Designing a minibinder against ribosomal protein bL9

How does a small protein grip a surface where greasy side chains lie beside charges and exposed backbone? Covering the former releases water favorably, but burying a polar group without a partner is costly. This site, on large ribosomal subunit protein bL9 from Candidatus Magasanikbacteria, poses that problem across loops and neighboring helices. Every structure and binding outcome here is a computed prediction, not a measurement.

Target sequence: MKIILLQDVKKIGMKGEIKEVSDGHARNFLLPQNLAILATPKAVENFKKQMEAARQTAEKDLQATQNLASRLDGEEVRLKAKASKDGKLFGGISAAQIVAALNKKGFIILKNQIVIFEPIKTIGEHRVSVQLAHGLETEITILIDGE

Starting binder, 92 residues: DEAIFKSNLRLLFSLMEKAAEKAKENPDDPEIKKEAKEEFLDLFEDLKILVKLNPKFYEKFKEKDPEEAEKFEEALKKYIKLFGVDYEKFLQ

The two are predicted to dock like this:
Amino acid sequence: MKIILLQDVKKIGMKGEIKEVSDGHARNFLLPQNLAILATPKAVENFKKQMEAARQTAEKDLQATQNLASRLDGEEVRLKAKASKDGKLFGGISAAQIVAALNKKGFIILKNQIVIFEPIKTIGEHRVSVQLAHGLETEITILIDGE
Amino acid sequence: DEAIFKSNLRLLFSLMEKAAEKAKENPDDPEIKKEAKEEFLDLFEDLKILVKLNPKFYEKFKEKDPEEAEKFEEALKKYIKLFGVDYEKFLQ
């Protein structure tokens, strides 16, 4: 019996492979558990269309993430915060404040994508990392002005 | 960036599911359940901000990916029920 694997199956094959298996193995294990479907010509055609659409979506997501990383690289984000005469902030700068400023500039960034290695407690320039999808990472500059 | 919006939306729901699994896997541990609830509330707040700041992209997502949008909305209802969140109060 020829089947299309819907996911990786140990000792059978990888997701998307067409495999010849025993009828018993297919009917008693693979098909009932939705690990595979019967490899009819129509099923093969539909699966190939679905995999190509998924590949195109993944490539589009990667390109968009690369463009975002390029636009963010070296970006300066200005924030105002209350500070003492010595330039010390009364409270630290949070990732949420950074996200709000980035979104205002048109950068769609989540709070958990901001990495602050050192607490931001003074006016001036601070660098933070932005962790993006696909293992992409960039650095932005936070400019803190006293108010 | 419609593609970045969808990627971030999917990430938030993935993280919410992880918080729900953490709570379900530790039903008799009140500290883990409290931690999972706090994680969910933080993620839910991020979701509200993401959508509020990008309403055009959210409308496009629902139009172009209606099945996925329905799945996310149903999942959100399950998470709200699991964590006992007052949805009406939380939207204020």
């Amino acid at each position: 019996m020829k089947i299309i694997l819907l996911q990786d199956v140990k000792k059978i094959g990888m997701k998307g492979e067409i495999k010849e298996v025993s009828d018993g193995h297919a009917r008693n294990f693979l098909l009932p558990q939705n690990l595979a479907i019967l490899a009819t010509p129509k099923a093969v055609e539909n699966f190939k269309k679905q995999m190509e659409a998924a590949r195109q979506t993944a490539e589009k997501d990667l390109q968009a993430t690369q463009n975002l990383a390029s636009r963010l690289d070296g970006e300066e984000v200005r924030l105002k915060a209350k500070a003492s005469k010595d330039g010390k902030l009364f409270g630290g700068i949070s990732a949420a404040q950074i996200v709000a400023a980035l979104n205002k500039k048109g950068f769609i960034i989540l709070k958990n994508q901001i990495v602050i290695f050192e607490p931001i407690k003074t006016i001036g320039e601070h660098r933070v990392s932005v962790q993006l999808a696909h293992g992409l990472e960039t650095e932005i500059t936070i400019l803190i002005d006293g108010e | 960036d419609e593609a970045i919006f969808k990627s971030n939306l999917r990430l938030l729901f993935s993280l919410m599911e992880k918080a729900a699994e953490k709570a379900k896997e530790n039903p008799d541990d009140p500290e883990i359940k409290k931690e999972a609830k706090e994680e969910f509330l933080d993620l839910f707040e991020d979701l509200k901000i993401l959508v509020k700041l990008n309403p055009k992209f959210y409308e496009k997502f629902k139009e172009k990916d209606p099945e996925e949008a329905e799945k996310f909305e149903e999942a959100l209802k399950k998470y709200i029920k699991l964590f006992g969140v007052d949805y009406e109060k939380f939207l204020q």

Each mutant is made from, and compared with, the parent sequence, meaning the best design so far. Mutations always belong to the binder.

1. Problem: Asn8, in the binder's first helix, hydrogen-bonds to the backbone of target Ile108 and rests against target Leu110. What does Asn8His do? Solution: The modelled interface deteriorates sharply, with no reliable placement of the binder. A rigid ring probably cannot reproduce the amide's bonding geometry here. The parent sequence stays.

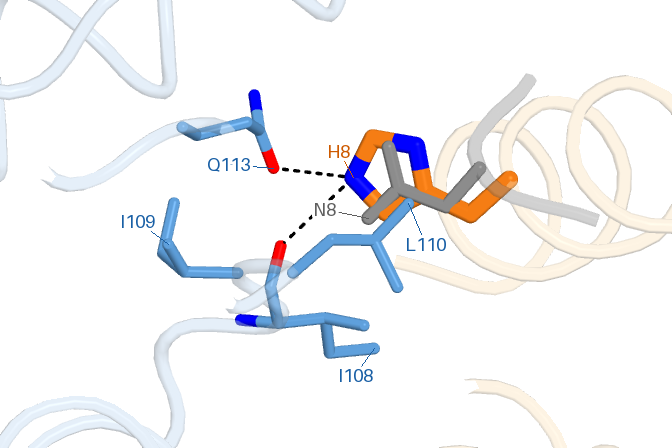
Asn8His beside target Ile108, Ile109, Leu110 and Gln113, with the old side chain gray, the new one orange and target residues blue. Dashes in these pictures mark polar contacts in a single prediction; some don't hold up in repeat predictions, and the text doesn't count them.

2. Problem: Binder Asp1 forms a salt bridge with target Arg71, while Phe5 grazes target Ile108 and Leu12 lies against target Leu110. What follows from Asp1Ala, Phe5Tyr and Leu12Met? Solution: This mutant is expected to reduce affinity greatly and is dropped. Its position on the target is uncertain, so lost charge cannot be separated from altered packing as the cause.

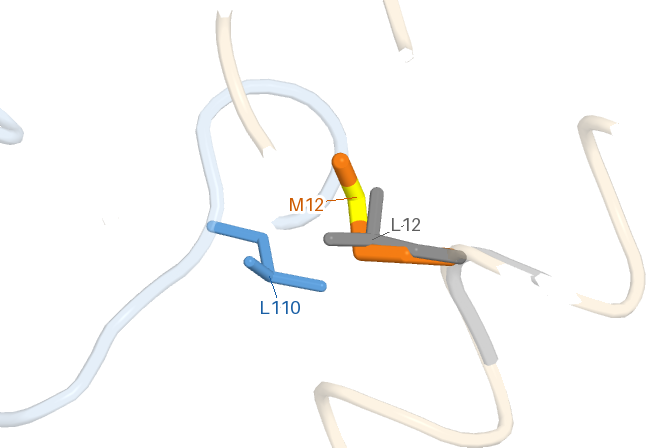
Leu12Met near target Leu110, overlaid on the parent's pose.

3. Problem: Binder Ala3 brushes target Asp61 and Ala64, Asn8 bonds to the target's backbone, and Leu11 touches target Leu110. How do Ala3Gly, Asn8Asp and Leu11Met fare? Solution: The modelled interface deteriorates severely, leaving no trustworthy arrangement, and the mutant is discarded. Glycine tends to loosen helices and aspartate lacks asparagine's side-chain hydrogen-bond donor, but neither explanation is tested alone.

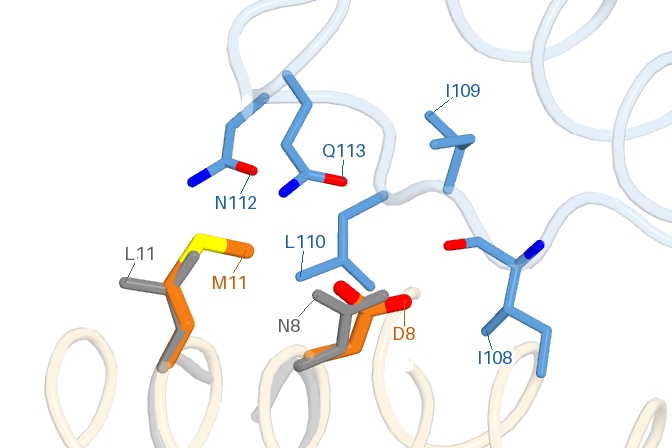
Asn8Asp and Leu11Met overlaid on the parent's pose, with target Ile108, Leu110, Asn112 and Gln113.

4. Problem: Leu53, in the binder's second helix, leans on target Asn103. What happens with the shorter side chain of Leu53Val? Solution: The modelled interface improves, and this mutant becomes the parent sequence. Valine still meets Asn103, while binder Asp1 loses its bridge to target Arg71. The smaller residue may let the helix settle more comfortably, though the contacts do not explain the gain.

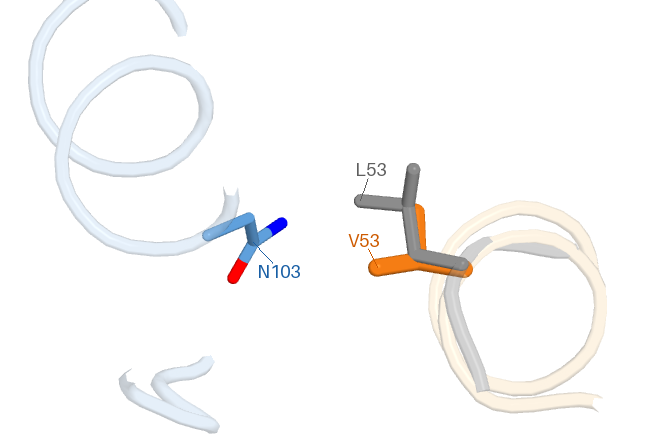
Leu53Val next to target Asn103.

5. Problem: Binder Asp1 now only skims target Ala64 and Ile108, Asn8 keeps its backbone bond, Lys37 has no lasting target contact, and Phe57, in the third helix, covers target Ile108. What of Asp1Ser, Asn8Gln, Lys37Arg and Phe57Leu? Solution: A large reduction in affinity is expected, so the parent sequence stands. No dependable complex emerges. Both positions 8 and 57 meet Ile108, making either a plausible culprit.

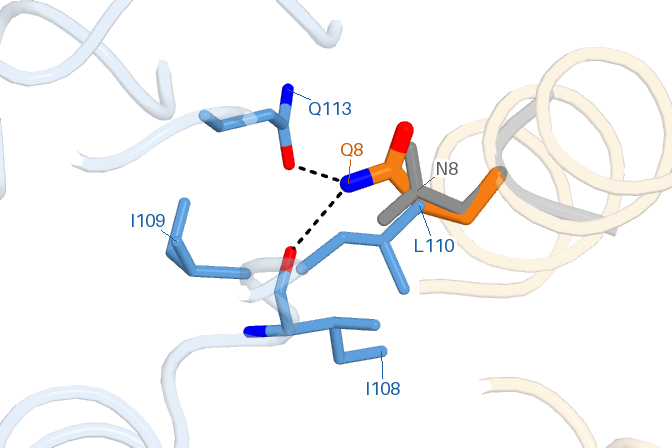
Asn8Gln with target Ile108, Ile109, Leu110 and Gln113.

6. Problem: Asp42, in the binder's second helix, pairs with target Lys111. What is the effect of Asp42Trp? Solution: The modelled interface deteriorates drastically, and the binder finds no convincing position. Tryptophan removes the negative charge and adds considerable bulk, suggesting that this lysine is better served by a compact acid. Asp42 is retained.

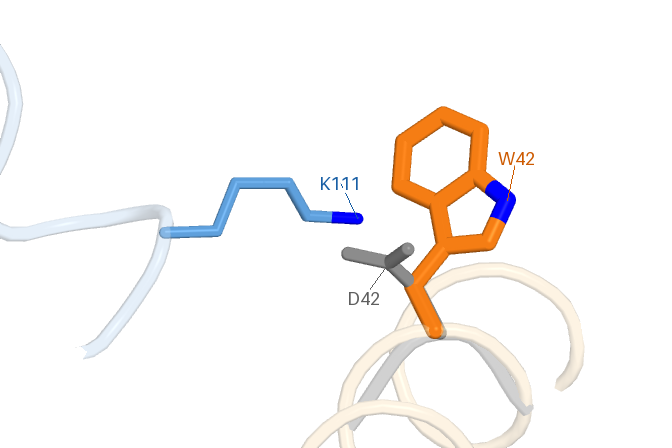
Asp42Trp near target Lys111, overlaid on the parent's pose.

7. Problem: Binder Asp1 skims target Ala64 and Ile108, Asn8 bonds to the Ile108 backbone, Leu15 grazes target Asn112, and Asp42 pairs with target Lys111. How do Asp1Pro, Asn8Leu, Leu15Phe and Asp42Glu behave together? Solution: They are expected to reduce affinity steeply and are set aside. The binding arrangement is unresolved. Leucine's side chain cannot hydrogen-bond to the target's backbone, although the other mutations may also matter.

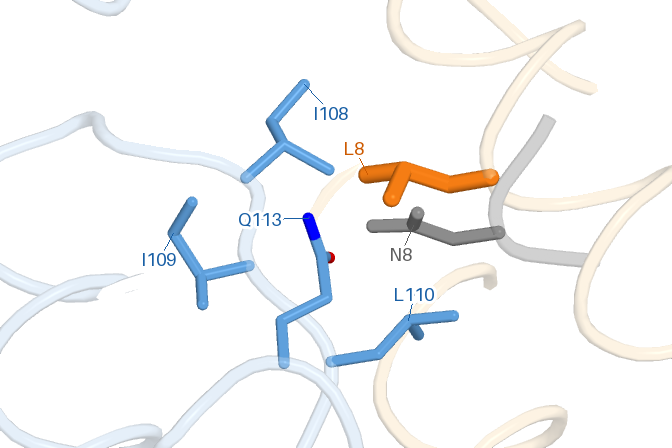
Asn8Leu with target Ile108, Ile109, Leu110 and Gln113.

8. Problem: Binder Asp1 lightly touches target Ala64 and Ile108, Ile49 just reaches target Asn103, and Phe57 covers Ile108. What comes of Asp1Glu, Ile49Ala and Phe57Tyr? Solution: The modelled interface deteriorates, and the parent sequence remains. Glu1 bridges to target Arg71 and Tyr57 still covers Ile108, but Ala49 loses touch with the target. Lost packing or the added hydroxyl may outweigh the new salt bridge.

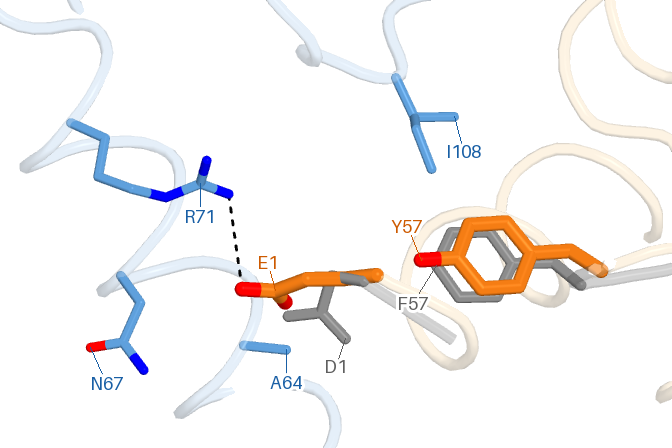
Asp1Glu and Phe57Tyr with target Ala64, Asn67, Arg71 and Ile108.

9. Problem: Binder Phe5 grazes target Ile108, Asn8 bonds to its backbone, and Asp42 pairs with target Lys111. What do Phe5Ile, Asn8Gln and Asp42Glu bring? Solution: The mutant is expected to reduce affinity and is not kept. Ile5 and Gln8 press against Ile108, and Gln8 preserves the backbone bond while bonding to target Gln113. Binder Arg10 reaches target Thr57 and Asp61, and Leu11 meets Gln113. However, neither Glu42 nor binder Asp46 holds its bridge to Lys111, and binder Ile4 and Leu50 slip off target Ile108 and Leu110, respectively. These losses seem to dominate.

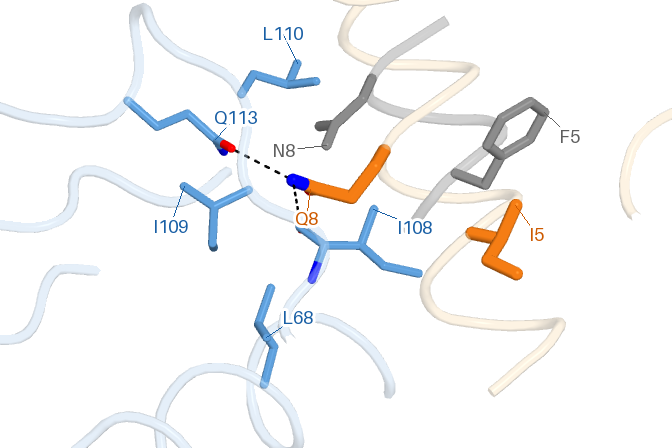
Asn8Gln and Phe5Ile with target Leu68, Ile108, Leu110 and Gln113.

10. Problem: In the binder's first helix, Ala3 brushes target Asp61 and Ala64, while Ala20 makes no steady contact. What results from Ala3Glu and Ala20Val? Solution: The pair is expected to enhance affinity and enters the parent sequence. Glu3 lies against target Lys60, binder Ser7 hydrogen-bonds to Asp61, and Asp1 regains target Arg71. An acid near lysine is plausibly favorable, but Val20, still clear of the target, could contribute indirectly.

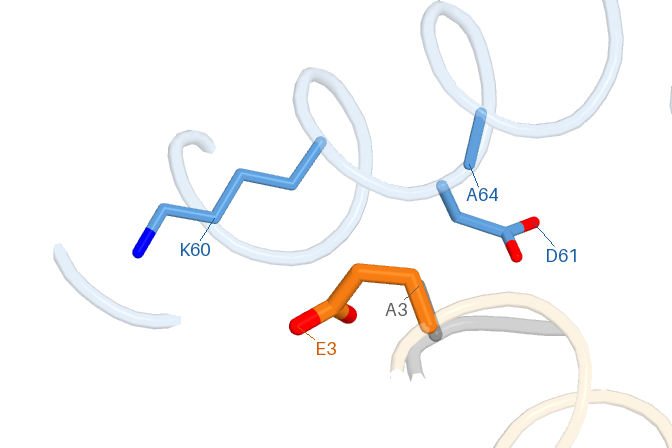
Ala3Glu with target Lys60, Asp61 and Ala64.

11. Problem: Binder Asn8 now bonds to target Gln113 as well as the Ile108 backbone, and touches Leu110. What does Asn8Gln do alone? Solution: The modelled interface deteriorates, so Asn8 stays. Glutamine keeps all these interactions and adds packing against Ile108, so the contacts offer no clear explanation. Its extra length may fit awkwardly among these particular neighbors.

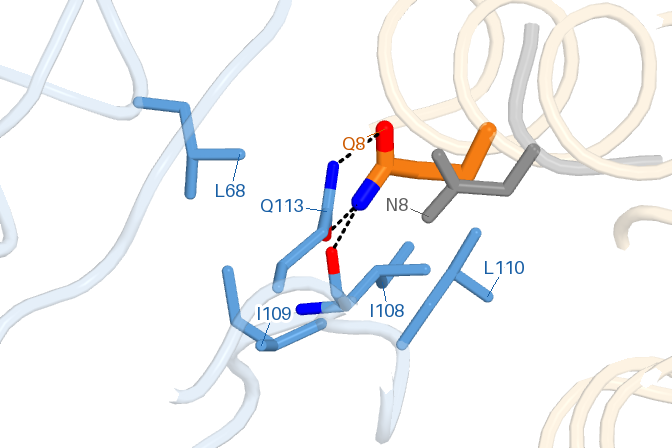
Asn8Gln with target Leu68, Ile108, Leu110 and Gln113.

12. Problem: Binder Ser7 hydrogen-bonds to target Asp61, while Asn54, in a loop, joins Phe57 against target Ile108. Where do Ser7Ala, Asn54His and Phe57Leu lead? Solution: The modelled interface deteriorates greatly, with no credible placement, and the mutant is rejected. Phe57Leu also appears in mutant 5, hinting that Ile108 favors a broad aromatic cover, though that mutation is never isolated.

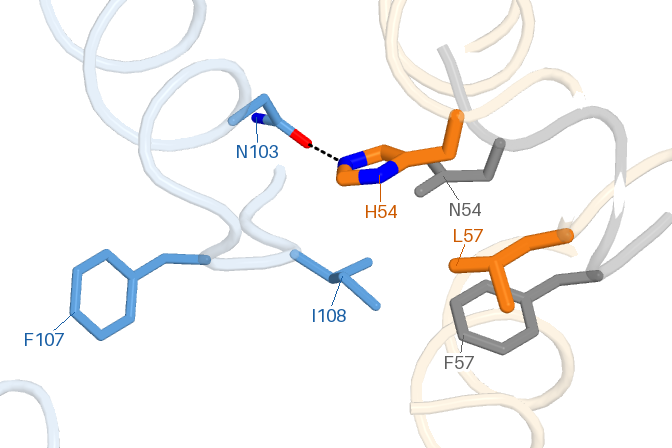
Asn54His and Phe57Leu with target Asn103, Phe107 and Ile108.

13. Problem: Binder Ile4 nestles among target Ala64, Leu68 and Ile108, Ser7 bonds to target Asp61, and Asn54 touches Ile108. What about Ile4Val, Ser7Ala and Asn54Phe? Solution: Affinity is expected to fall sharply, leaving the parent sequence in place. The complex is too uncertain to inspect. Valine may underfill the hydrophobic patch, or phenylalanine may crowd the loop.

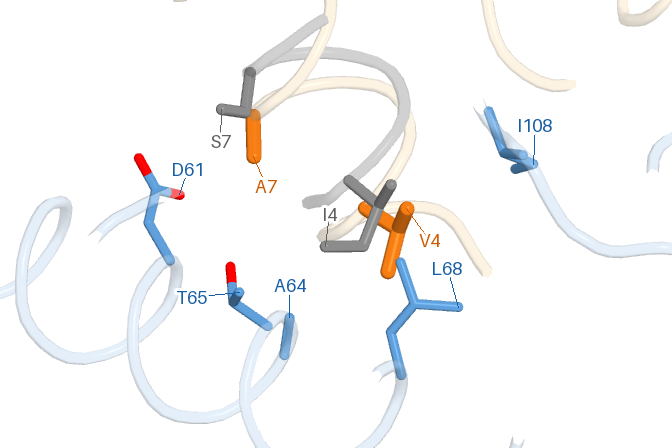
Ile4Val and Ser7Ala with target Asp61, Ala64, Thr65, Leu68 and Ile108.

14. Problem: Binder Ser7 bonds to target Asp61, Asn8 bonds to target Ile108 and Gln113, and Asn54 rests on Ile108. What happens with Ser7Ala, Asn8Gln and Asn54His? Solution: The modelled interface improves, and all three are carried forward. Ala7 sits against Asp61, Gln8 keeps asparagine's bonds, and His54 bonds to target Asn103 while still touching Ile108. Binder Arg10 gains a bridge to Asp61 and contact with target Thr57, and Leu11 reaches target Ala133, although Asp46 loses its bridge to target Lys111. Each mutation has appeared in a poorer mutant, so their value probably depends on their companions.

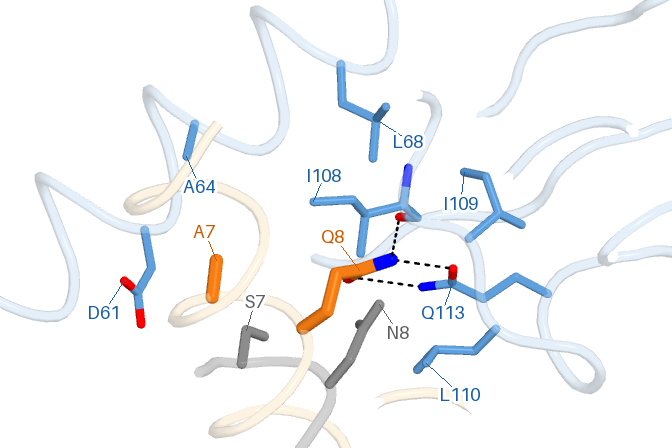
Asn8Gln and Ser7Ala with target Asp61, Ile108, Leu110 and Gln113.

15. Problem: Binder Leu11 touches target Ala133, whereas Glu21, Glu39 and Glu45 have no steady target partner. How do Leu11Gln, Glu21Lys, Glu39Lys and Glu45Asp fare? Solution: Together they are expected to enhance affinity, giving a new parent sequence. Gln11 still meets Ala133, and both lysines stay clear of the target. Asp45 bridges to target Lys111, while binder Asp46 gains packing on target Leu110 and a hydrogen bond to Asn112. A firmer hold on this loop is the likely reason, though no single mutation can take credit.

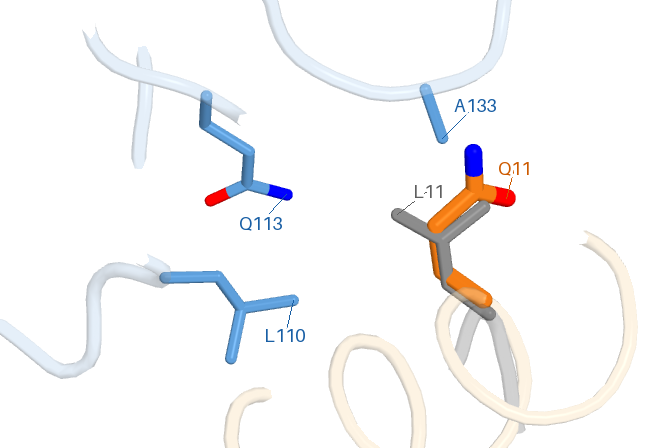
Leu11Gln with target Leu110, Gln113 and Ala133.

16. Problem: Glu70 and Glu88, in the binder's fourth and fifth helices, make no sustained target contact. What do Glu70Lys and Glu88Gln change? Solution: The modelled interface is essentially unchanged, and the parent sequence is retained. Neither replacement engages the target, which probably explains why their charges matter little.

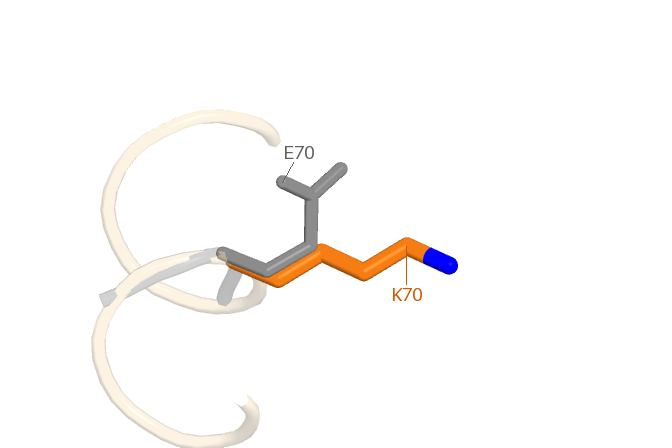
Glu70Lys, with no target residue close enough to draw.

Mutant 15 is the best design overall, with a confidently modelled interface that is greatly improved over the start.

Final sequence: DEEIFKAQLRQLFSLMEKAVKKAKENPDDPEIKKEAKEKFLDLFDDLKILVKVHPKFYEKFKEKDPEEAEKFEEALKKYIKLFGVDYEKFLQ

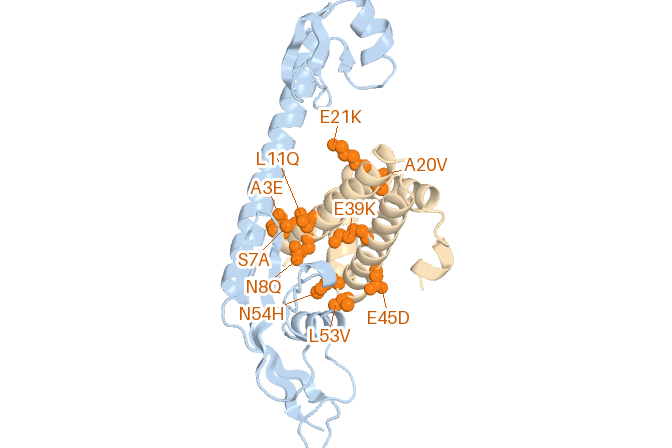
The final complex, with the target pale blue, the binder pale orange and side chains that differ from the start as orange spheres.

What does this target want? The predictions favor hydrophobic cover for its Ile108 and Leu110, supplied by binder Ile4 and Phe57 on the former and Leu12 and Leu50 on the latter. Position 8 favors an amide that bonds to the Ile108 backbone, with glutamine succeeding only alongside Ala7 and His54. Short acids at binder positions 42, 45 and 46 suit target Lys111 and Asn112, while Val53 and His54 suit target Asn103. Binder Asp1 and Arg10 add opposite charges for target Arg71 and Asp61.

The predictions most directly discourage histidine at position 8 and tryptophan at 42. Combined mutations also caution, less firmly, against shrinking Ile4, replacing Phe57 or lengthening Asp42. Extra contacts alone do not guarantee a better modelled interface, so each side chain is best judged together with its neighbors.